Designing a minibinder against a Prevotella DUF4377 protein

The target was a DUF4377 domain-containing protein from Prevotella, possibly just one domain of it. Its binding site spanned several strands, a short helix and neighbouring loops. All structures and effects on binding described here were computed, not measured.

Target sequence: MLLGIFCYAQSEHLKFSGIPIDGTINQFQAKIVQKGYVYNKLYSEAISNGVRCFDGTFVGNKVGLYVYYDEQTKKVYRVKAVINNISEELADQKYQMIQQLLQRKYEDCYFQEDKKENKPSLTIYASRYELPSEEEPIWKECFGRIDIFISKNETMYNYPYIYNVHIDYWDQINTDKHENKLLDEL

Starting 68-residue binder: SDFDEMEDKADDFSDAELKEAIEILYKFIVYVLNAHQDSMTYYLVDNKDFKKALKFLEKLEEALEERQ

Here is the predicted structure of the unmutated complex.
């Protein structure tokens, strides 16, 4: 009789620092503030609607944290940590350290390695594989992705600290909902 | 904002203060640009304060160059 059990897809969200990328922007903000992130009013107001910015520490690095939310639903769908304005050598070093930690954490996931403008990049497709009690594997869809890459601000003046390391978390469910609304407007 | 205060005092800055102001403005500009690295949000960098910061950075760099 257990064969009649529908596979109830639990809404599973990609986690940032153990916090699901979900809920309203105010709910998410309250959780990251408890983690030591500090709201940055200047940058939040300068960037635009749909993004809130915080200062904090991520994996031992001073970062700007960008939290993206749908302006109509207030639902968070993307979180990006950026190590801003560092040297090329330090950016290469930070990229390698963080991507190795990410590959350890998500060792059972699909990785897509790439090279962009002479710099490595990595995409991790976060998924979970569960074994049922009858040892029959259950395929789980990707619940998000993490992009890690180095950017260079070539449109800025010749200032030596022009590299940034991005660690960019996308929740699958909430990103799809956000993007589908944009497509409906087209 | 802090940018308005710095703009009013640019002529009075020492060389060290001017270099610090340039670095602060550059970091602000980079921070804003990093929010818009994807094509879906690129056009949102039409913010008035961001545009003012870009123009002010150019002015400060000119002032520093003139002191050499």
């Amino acid at each position: 009789m257990l064969l009649g059990i529908f596979c109830y897809a639990q809404s599973e969200h990609l986690k940032f620092s153990g916090i699901p990328i979900d809920g309203t922007i105010n709910q998410f903000q309250a959780k990251i503030v408890q983690k030591g992130y500090v709201y940055n009013k200047l940058y939040s107001e300068a960037i635009s609607n749909g993004v809130r910015c915080f200062d904090g520490t991520f994996v031992g690095n001073k970062v700007g944290l960008y939290v993206y939310y749908d302006e109509q639903t207030k639902k968070v769908y993307r979180v990006k940590a950026v190590i801003n304005n560092i040297s090329e050598e330090l950016a290469d070093q930070k990229y390698q350290m963080i991507q190795q930690l990410l590959q350890r954490k998500y060792e059972d996931c699909y990785f897509q390695e790439d090279k962009k403008e002479n710099k490595p990049s990595l995409t991790i497709y976060a998924s979970r594989y569960e074994l049922p009690s009858e040892e029959e594997p259950i395929w789980k869809e990707c619940f998000g992705r993490i992009d890690i890459f180095i950017s260079k601000n070539e449109t800025m003046y010749n200032y030596p600290y022009i590299y940034n390391v991005h660690i960019d978390y996308w929740d699958q469910i909430n990103t799809d909902k956000h993007e589908n609304k944009l497509l409906d407007e087209l | 904002s802090d940018f308005d205060e710095m703009e009013d005092k640019a002529d009075d800055f020492s060389d060290a203060e001017l270099k610090e102001a340039i670095e602060i403005l550059y970091k602000f500009i980079v921070y804003v640009l990093n929010a818009h690295q994807d094509s879906m949000t690129y056009y949102l960098v039409d913010n008035k304060d961001f545009k003012k910061a870009l123009k002010f950075l150019e002015k400060l760099e000119e002032a520093l160059e003139e002191r050499q």

The binder initially docked mainly through its second helix. Each mutant was made from the running best and compared with it.

Asn47Lys left predicted binding about the same. The binder's loop asparagine had hydrogen-bonded to the backbone of target Ala46, whereas lysine only grazed target Ile47 and Ser48. The edit was not kept.

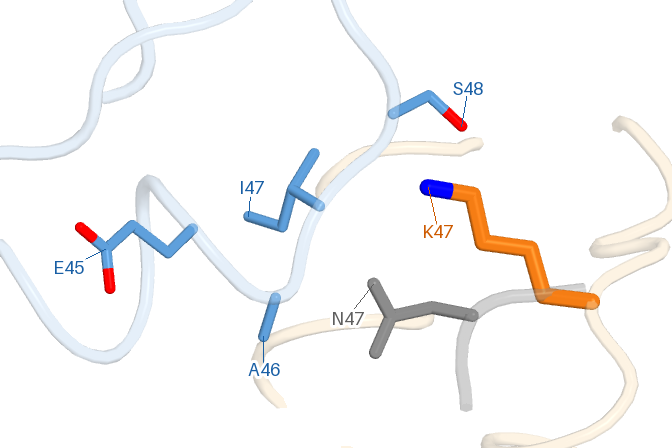
Asn47Lys near target Ala46, Ile47 and Ser48, with the old side chain gray, the new one orange and target residues blue. The close-ups each come from a single predicted structure, whose polar contacts are dashed; only those that persist from model to model count as bonds in the text.

Tyr31Arg/Val32Ile/Ser39Lys/Phe50Tyr was predicted to strengthen binding and became the running best. Tyr31 had nestled among target Tyr43, Cys53, Gly64 and Tyr66. Arginine lost much of that packing but formed a salt bridge with target Asp55, while the larger Ile32 reached target Ala46 as well as Ile47. Lys39 and Tyr50 made no steady contact. No edit could be credited individually.

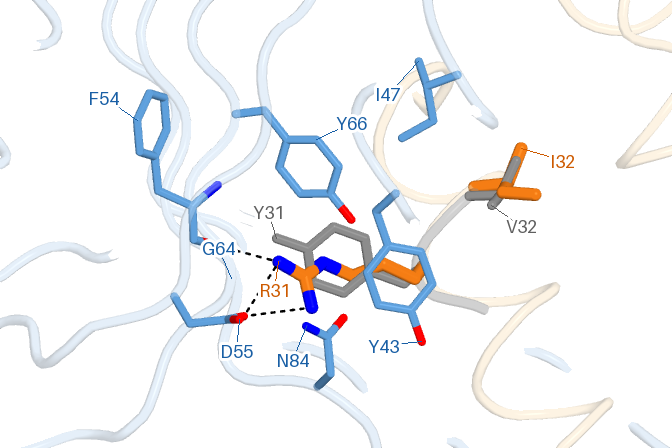
Tyr31Arg and Val32Ile with target Tyr43, Ile47, Asp55 and Tyr66.

Ile32Phe was expected to reduce affinity and was dropped. The ring met the same target residues, Ala46 and Ile47, but binder Phe28 lost target Leu42. The extra bulk may have disturbed the helix's seating.

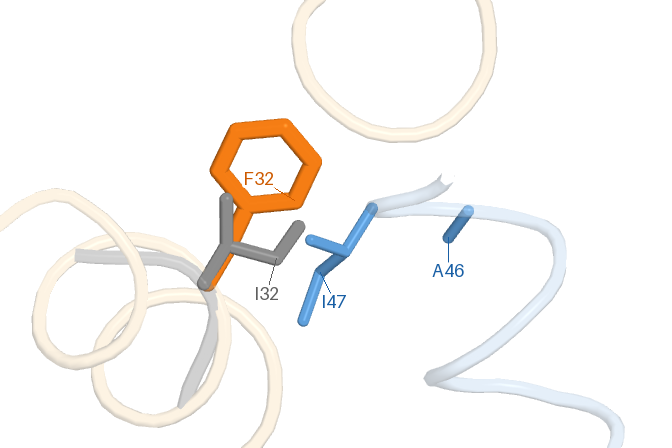
Ile32Phe beside target Ala46 and Ile47.

For Glu23Met/Arg31Leu/Asp49Glu/Glu65Ile, predicted binding was weaker, so it was discarded. Leucine lay against target Tyr43 and Tyr66 but could not keep the bonds to Asp55 and the Phe54 backbone. Glu49 lost target Ala46, Met23 stayed on target Tyr159, and Ile65 reached target Tyr157. The cost could have been shared.

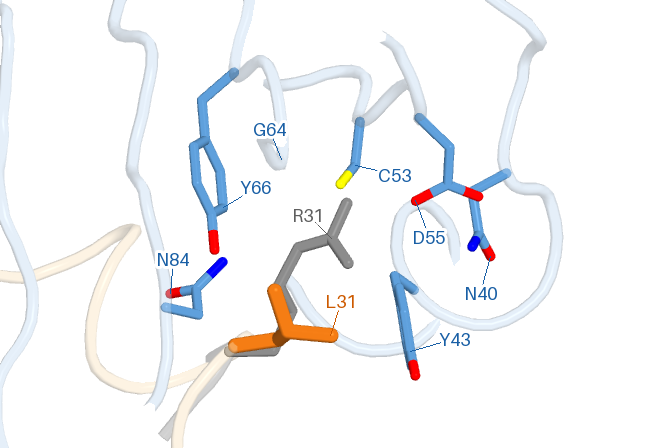
Arg31Leu among target Tyr43, Asp55 and Tyr66.

Glu61Lys made no appreciable difference to the ranking and was not adopted. The binder's third helix lost a hydrogen bond to target Thr155 and contact with Met156, suggesting that these were dispensable.

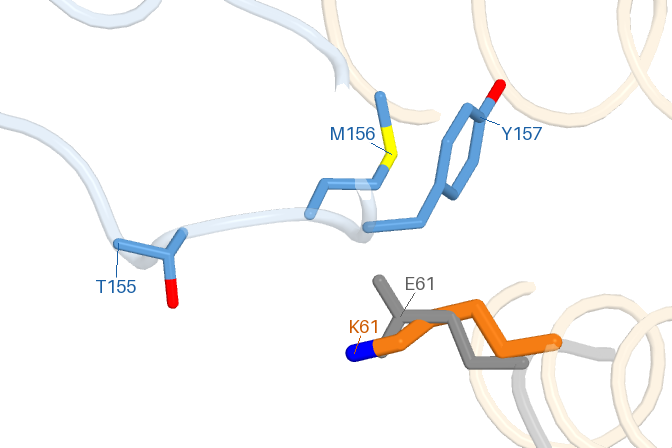
Glu61Lys near target Thr155, Met156 and Tyr157.

Tyr26His/Arg31Leu/Gln37Leu/Asp38Trp ranked far lower and was dropped. With no reliable pose, only the old contacts offered clues. Tyr26 had lain along the target loop from Asn153 to Ile162, Gln37 against target Phe149 and His166, and Arg31 and Asp38 had paired with target Asp55 and Arg78. Changing so much together may have undone the fit.

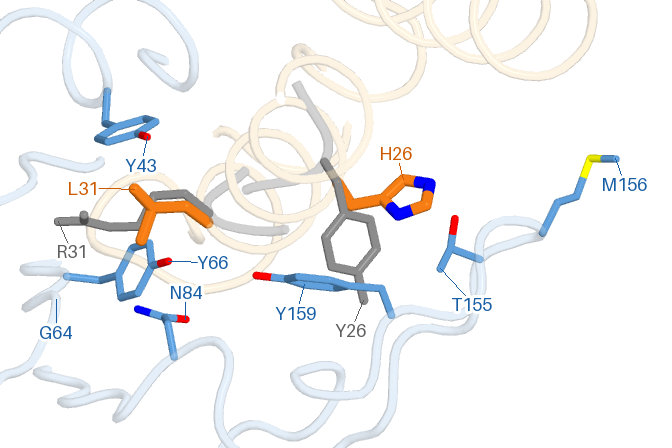
Arg31Leu and Tyr26His laid onto the earlier pose, with target Tyr43, Tyr66, Thr155 and Tyr159.

With Arg31Ile/Asp49Thr, predicted binding held level, and the running best stood. Isoleucine kept the contact with target Tyr43 and the main-chain bond to Tyr66, and Thr49 stayed against target Ala46. The salt bridge to target Asp55 was gone, so it appeared not to be essential.

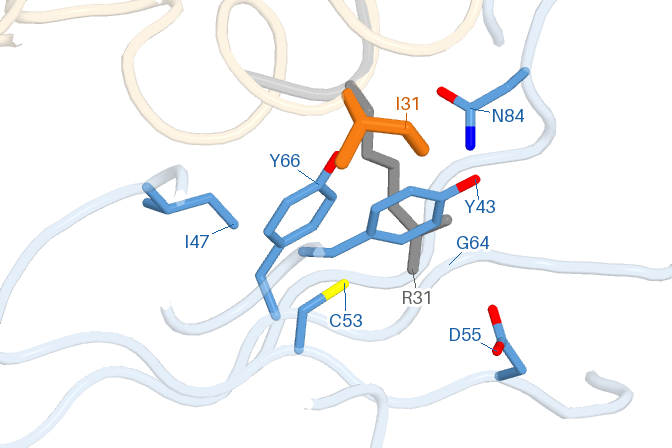
Arg31Ile with target Tyr43, Asp55 and Tyr66.

Arg31Tyr/Asn34Tyr was predicted to weaken binding greatly and was discarded. The complex could not be placed with confidence. Asn34 had sat against target Tyr66 and His166, hydrogen-bonding to Asn84 and, through its backbone, to Lys80. Since the starting binder had accommodated Tyr31, a bulky ring at 34 was the likelier problem.

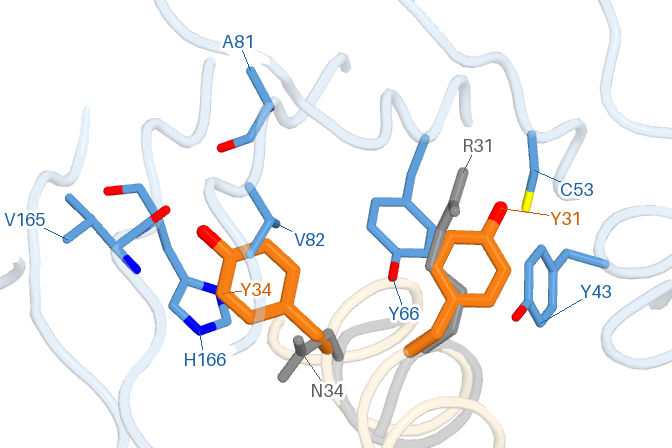
Asn34Tyr and Arg31Tyr laid onto the earlier pose, with target Tyr43, Tyr66, Val82 and His166.

Tyr43Glu ranked about the same and was not kept. This binder loop tyrosine had rested on target Asn49, while glutamate merely brushed Ser48, so the ring seemed to contribute little.

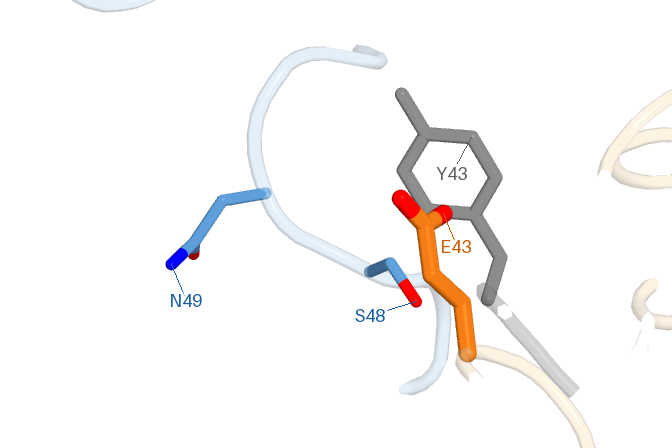
Tyr43Glu near target Ser48 and Asn49.

Tyr26Arg/Ala35Val/Glu61Ala/Glu65Asp was expected to reduce affinity sharply and was dropped. Tyrosine had touched target Asn153, Thr155, Tyr159 and Ile162, but arginine retained only Tyr159. Val35 kept alanine's contacts, Ala61 lost its hold, and Asp65 remained marginal. Losing the broad aromatic surface at 26 was a plausible cause, though not an isolated one.

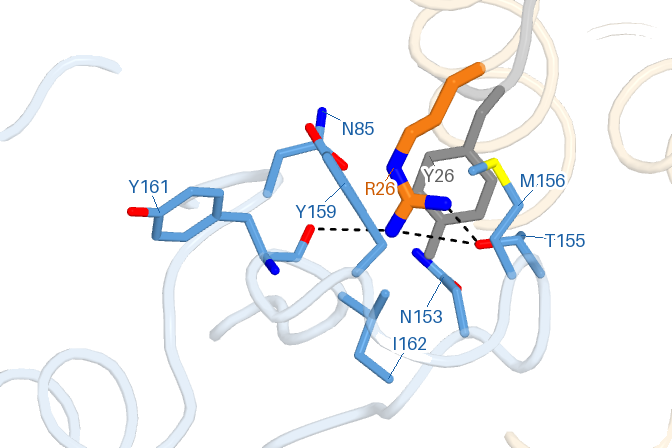
Tyr26Arg with target Asn153, Thr155, Tyr159 and Ile162.

Predicted binding was essentially unchanged by Phe13Met/Phe28Tyr/Gln37Ser/Glu62Lys, which was set aside. Tyr28 still presented a ring to target Leu42 and Tyr43, though it lost Ala46. Ser37 traded contact with target Phe149 and His166 for a hydrogen bond to Lys80. Binder positions 13 and 62 stayed off the interface.

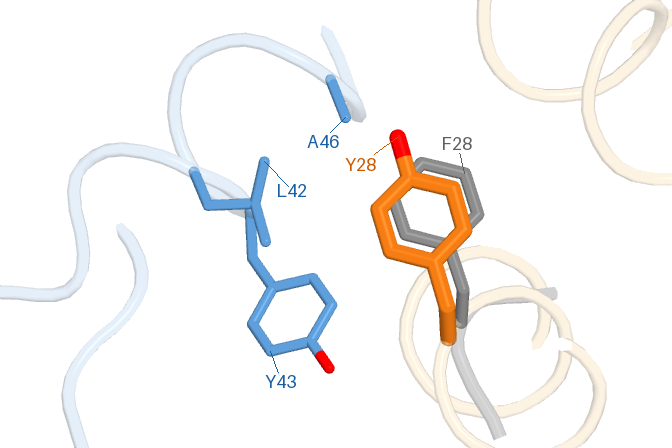
Phe28Tyr against target Leu42, Tyr43 and Ala46.

Glu23Gly/Phe28Gly/Asp38Glu/Asn47Asp ranked much lower and was discarded. No dependable pose emerged. The glycines removed side chains that had met target Tyr159 and the Leu42, Tyr43 and Ala46 patch, and may also have loosened the binder's helix. The effects of the loop edits, formerly facing target Arg78 and Ala46, could not be separated out.

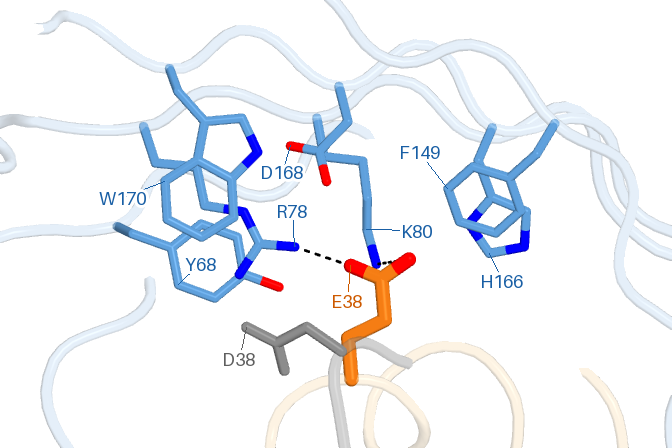
Asp38Glu near target Arg78, Lys80 and Trp170.

Arg31His/Asn34Tyr made predicted binding far weaker and was not kept. Again the docking was uncertain. Both mutants carrying Tyr34 had now behaved alike, suggesting that the space by target Tyr66, Asn84 and His166 suited a small polar residue, although position 31 had changed each time too.

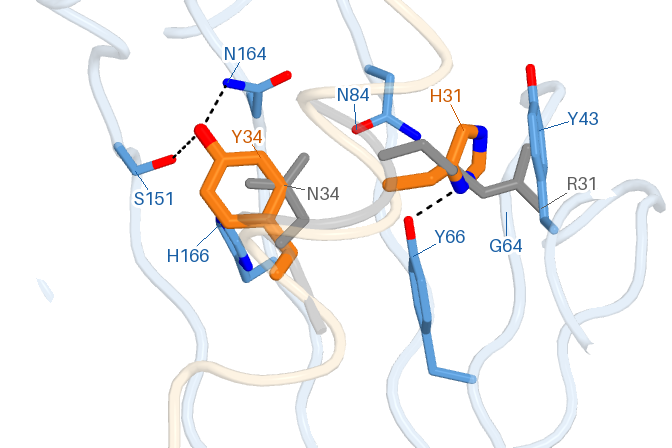
Asn34Tyr and Arg31His with target Tyr43, Tyr66, Asn84 and His166.

Glu23Arg/Leu33His ranked level with the running best, which stayed. Arg23 let go of target Tyr159, and His33, like leucine, only skimmed target Asn153. Binder Asp38 also lost its salt bridge to target Arg78, perhaps offset by new hydrogen bonds from Gln37 and Lys39.

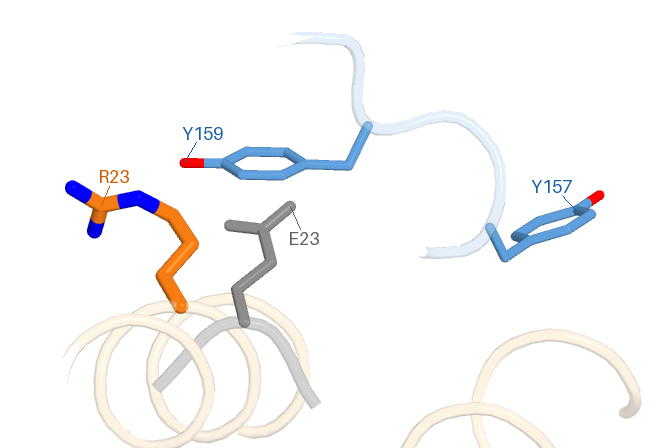
Glu23Arg near target Tyr157 and Tyr159.

Ile22Tyr/Glu23Leu/Phe28Leu/Tyr43Phe was predicted to weaken binding and was dropped. Tyr22 and Leu23 kept their target partners, Tyr157 and Tyr159, while Phe43 lost target Asn49. Leu28 held target Tyr43 but not Leu42 or Ala46, hinting that leucine covered this nonpolar patch less well than a ring.

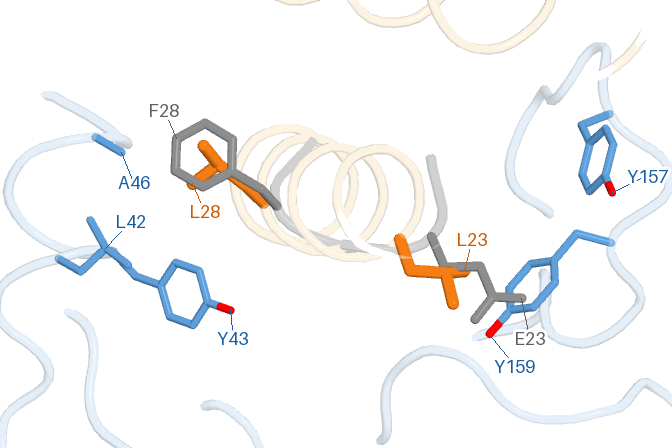
Phe28Leu and Glu23Leu with target Leu42, Tyr43, Ala46 and Tyr159.

Val30Asn/Asn47Lys was expected to enhance affinity, and both edits were carried forward. Valine had simply leaned on target Asn153, whereas asparagine met Asn85 and hydrogen-bonded to Asn164, an amide among amides. Lys47 exchanged the bond to target Ala46 for contact with Ile47. Asn47Lys alone had been neutral in the starting binder, which pointed toward Asn30 without proving it.

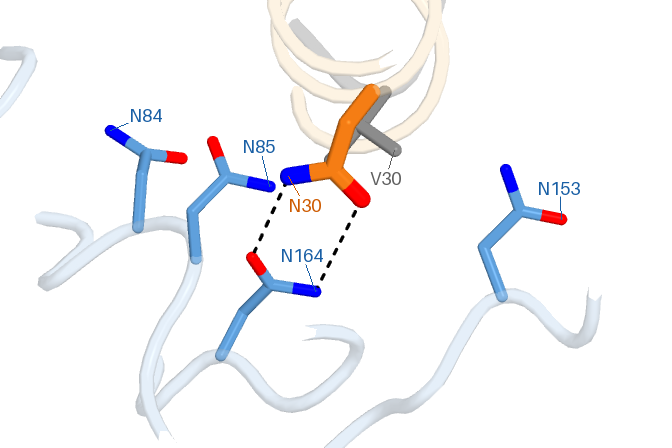
Val30Asn among target Asn84, Asn85, Asn153 and Asn164.

Ala63Ile ranked higher and became the running best. Neither side chain, on the binder's third helix, made steady contact with the target. Binder Gln37 gained a hydrogen bond to target Ser151, but any link was indirect, and local contacts did not explain the gain.

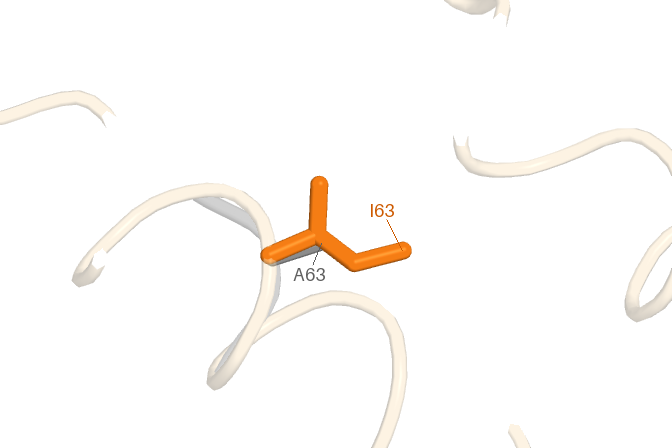
Ala63Ile, with no target residue close enough to be drawn.

With Ile32Thr/His36Ile/Lys39Ser/Glu61Ala, predicted binding was much weaker, and the mutant was discarded. Lys39 had by now settled against target Asp147 and Phe149, with a salt bridge to Asp114 and hydrogen bonds to Lys116 and Thr123. Serine kept none of this. Thr32 lost target Ala46, Ala61 lost target Thr155 and Met156, and Ile36 made no steady contact. The lysine's loss was the most conspicuous, but was not tested alone.

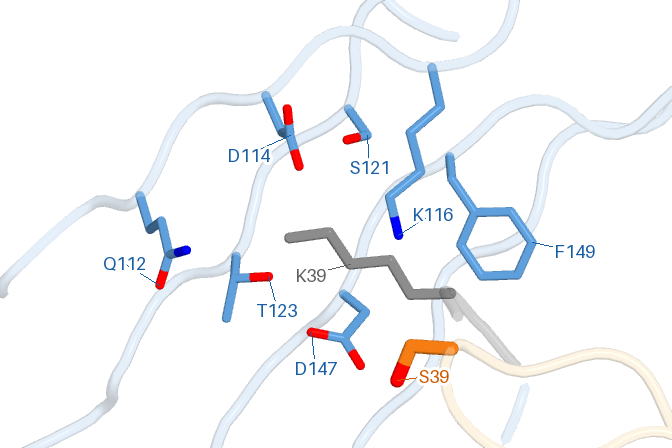
Lys39Ser near target Asp114, Lys116, Thr123, Asp147 and Phe149.

The best design overall carried Val30Asn/Tyr31Arg/Val32Ile/Ser39Lys/Asn47Lys/Phe50Tyr/Ala63Ile. It ranked far higher than the start, with a confidently predicted interface.

Final sequence: SDFDEMEDKADDFSDAELKEAIEILYKFINRILNAHQDKMTYYLVDKKDYKKALKFLEKLEEILEERQ

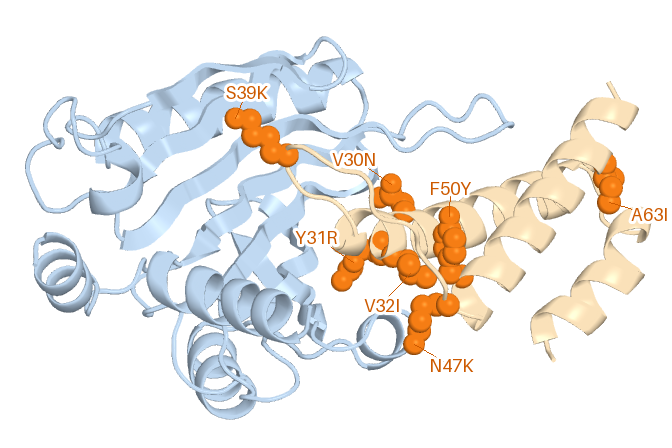
The final complex, with the target pale blue, the binder pale orange and side chains that differ from the start as orange spheres.

Taken together, the predictions favored a helix with aromatic anchors around a polar centre, though most evidence came from combined edits. Binder Tyr26 covered the target loop around Tyr159, and Phe or Tyr at 28 covered target Leu42 and Tyr43. Compact amides at 30 and 34 matched the target's cluster of Asn84, Asn85, Asn153 and Asn164. Isoleucine at 32 suited target Ala46 and Ile47. Arginine at 31 paired with target Asp55, although isoleucine was tolerated. Beyond the helix, Lys39 complemented target Asp114, and Ile63 helped without direct contact, while binder positions 43 and 61 accepted substitution.

The predictions argued against phenylalanine at 32 and, less directly, against tyrosine at 34, replacing Tyr26, removing the ring at 28, or shortening Lys39 once it was engaged.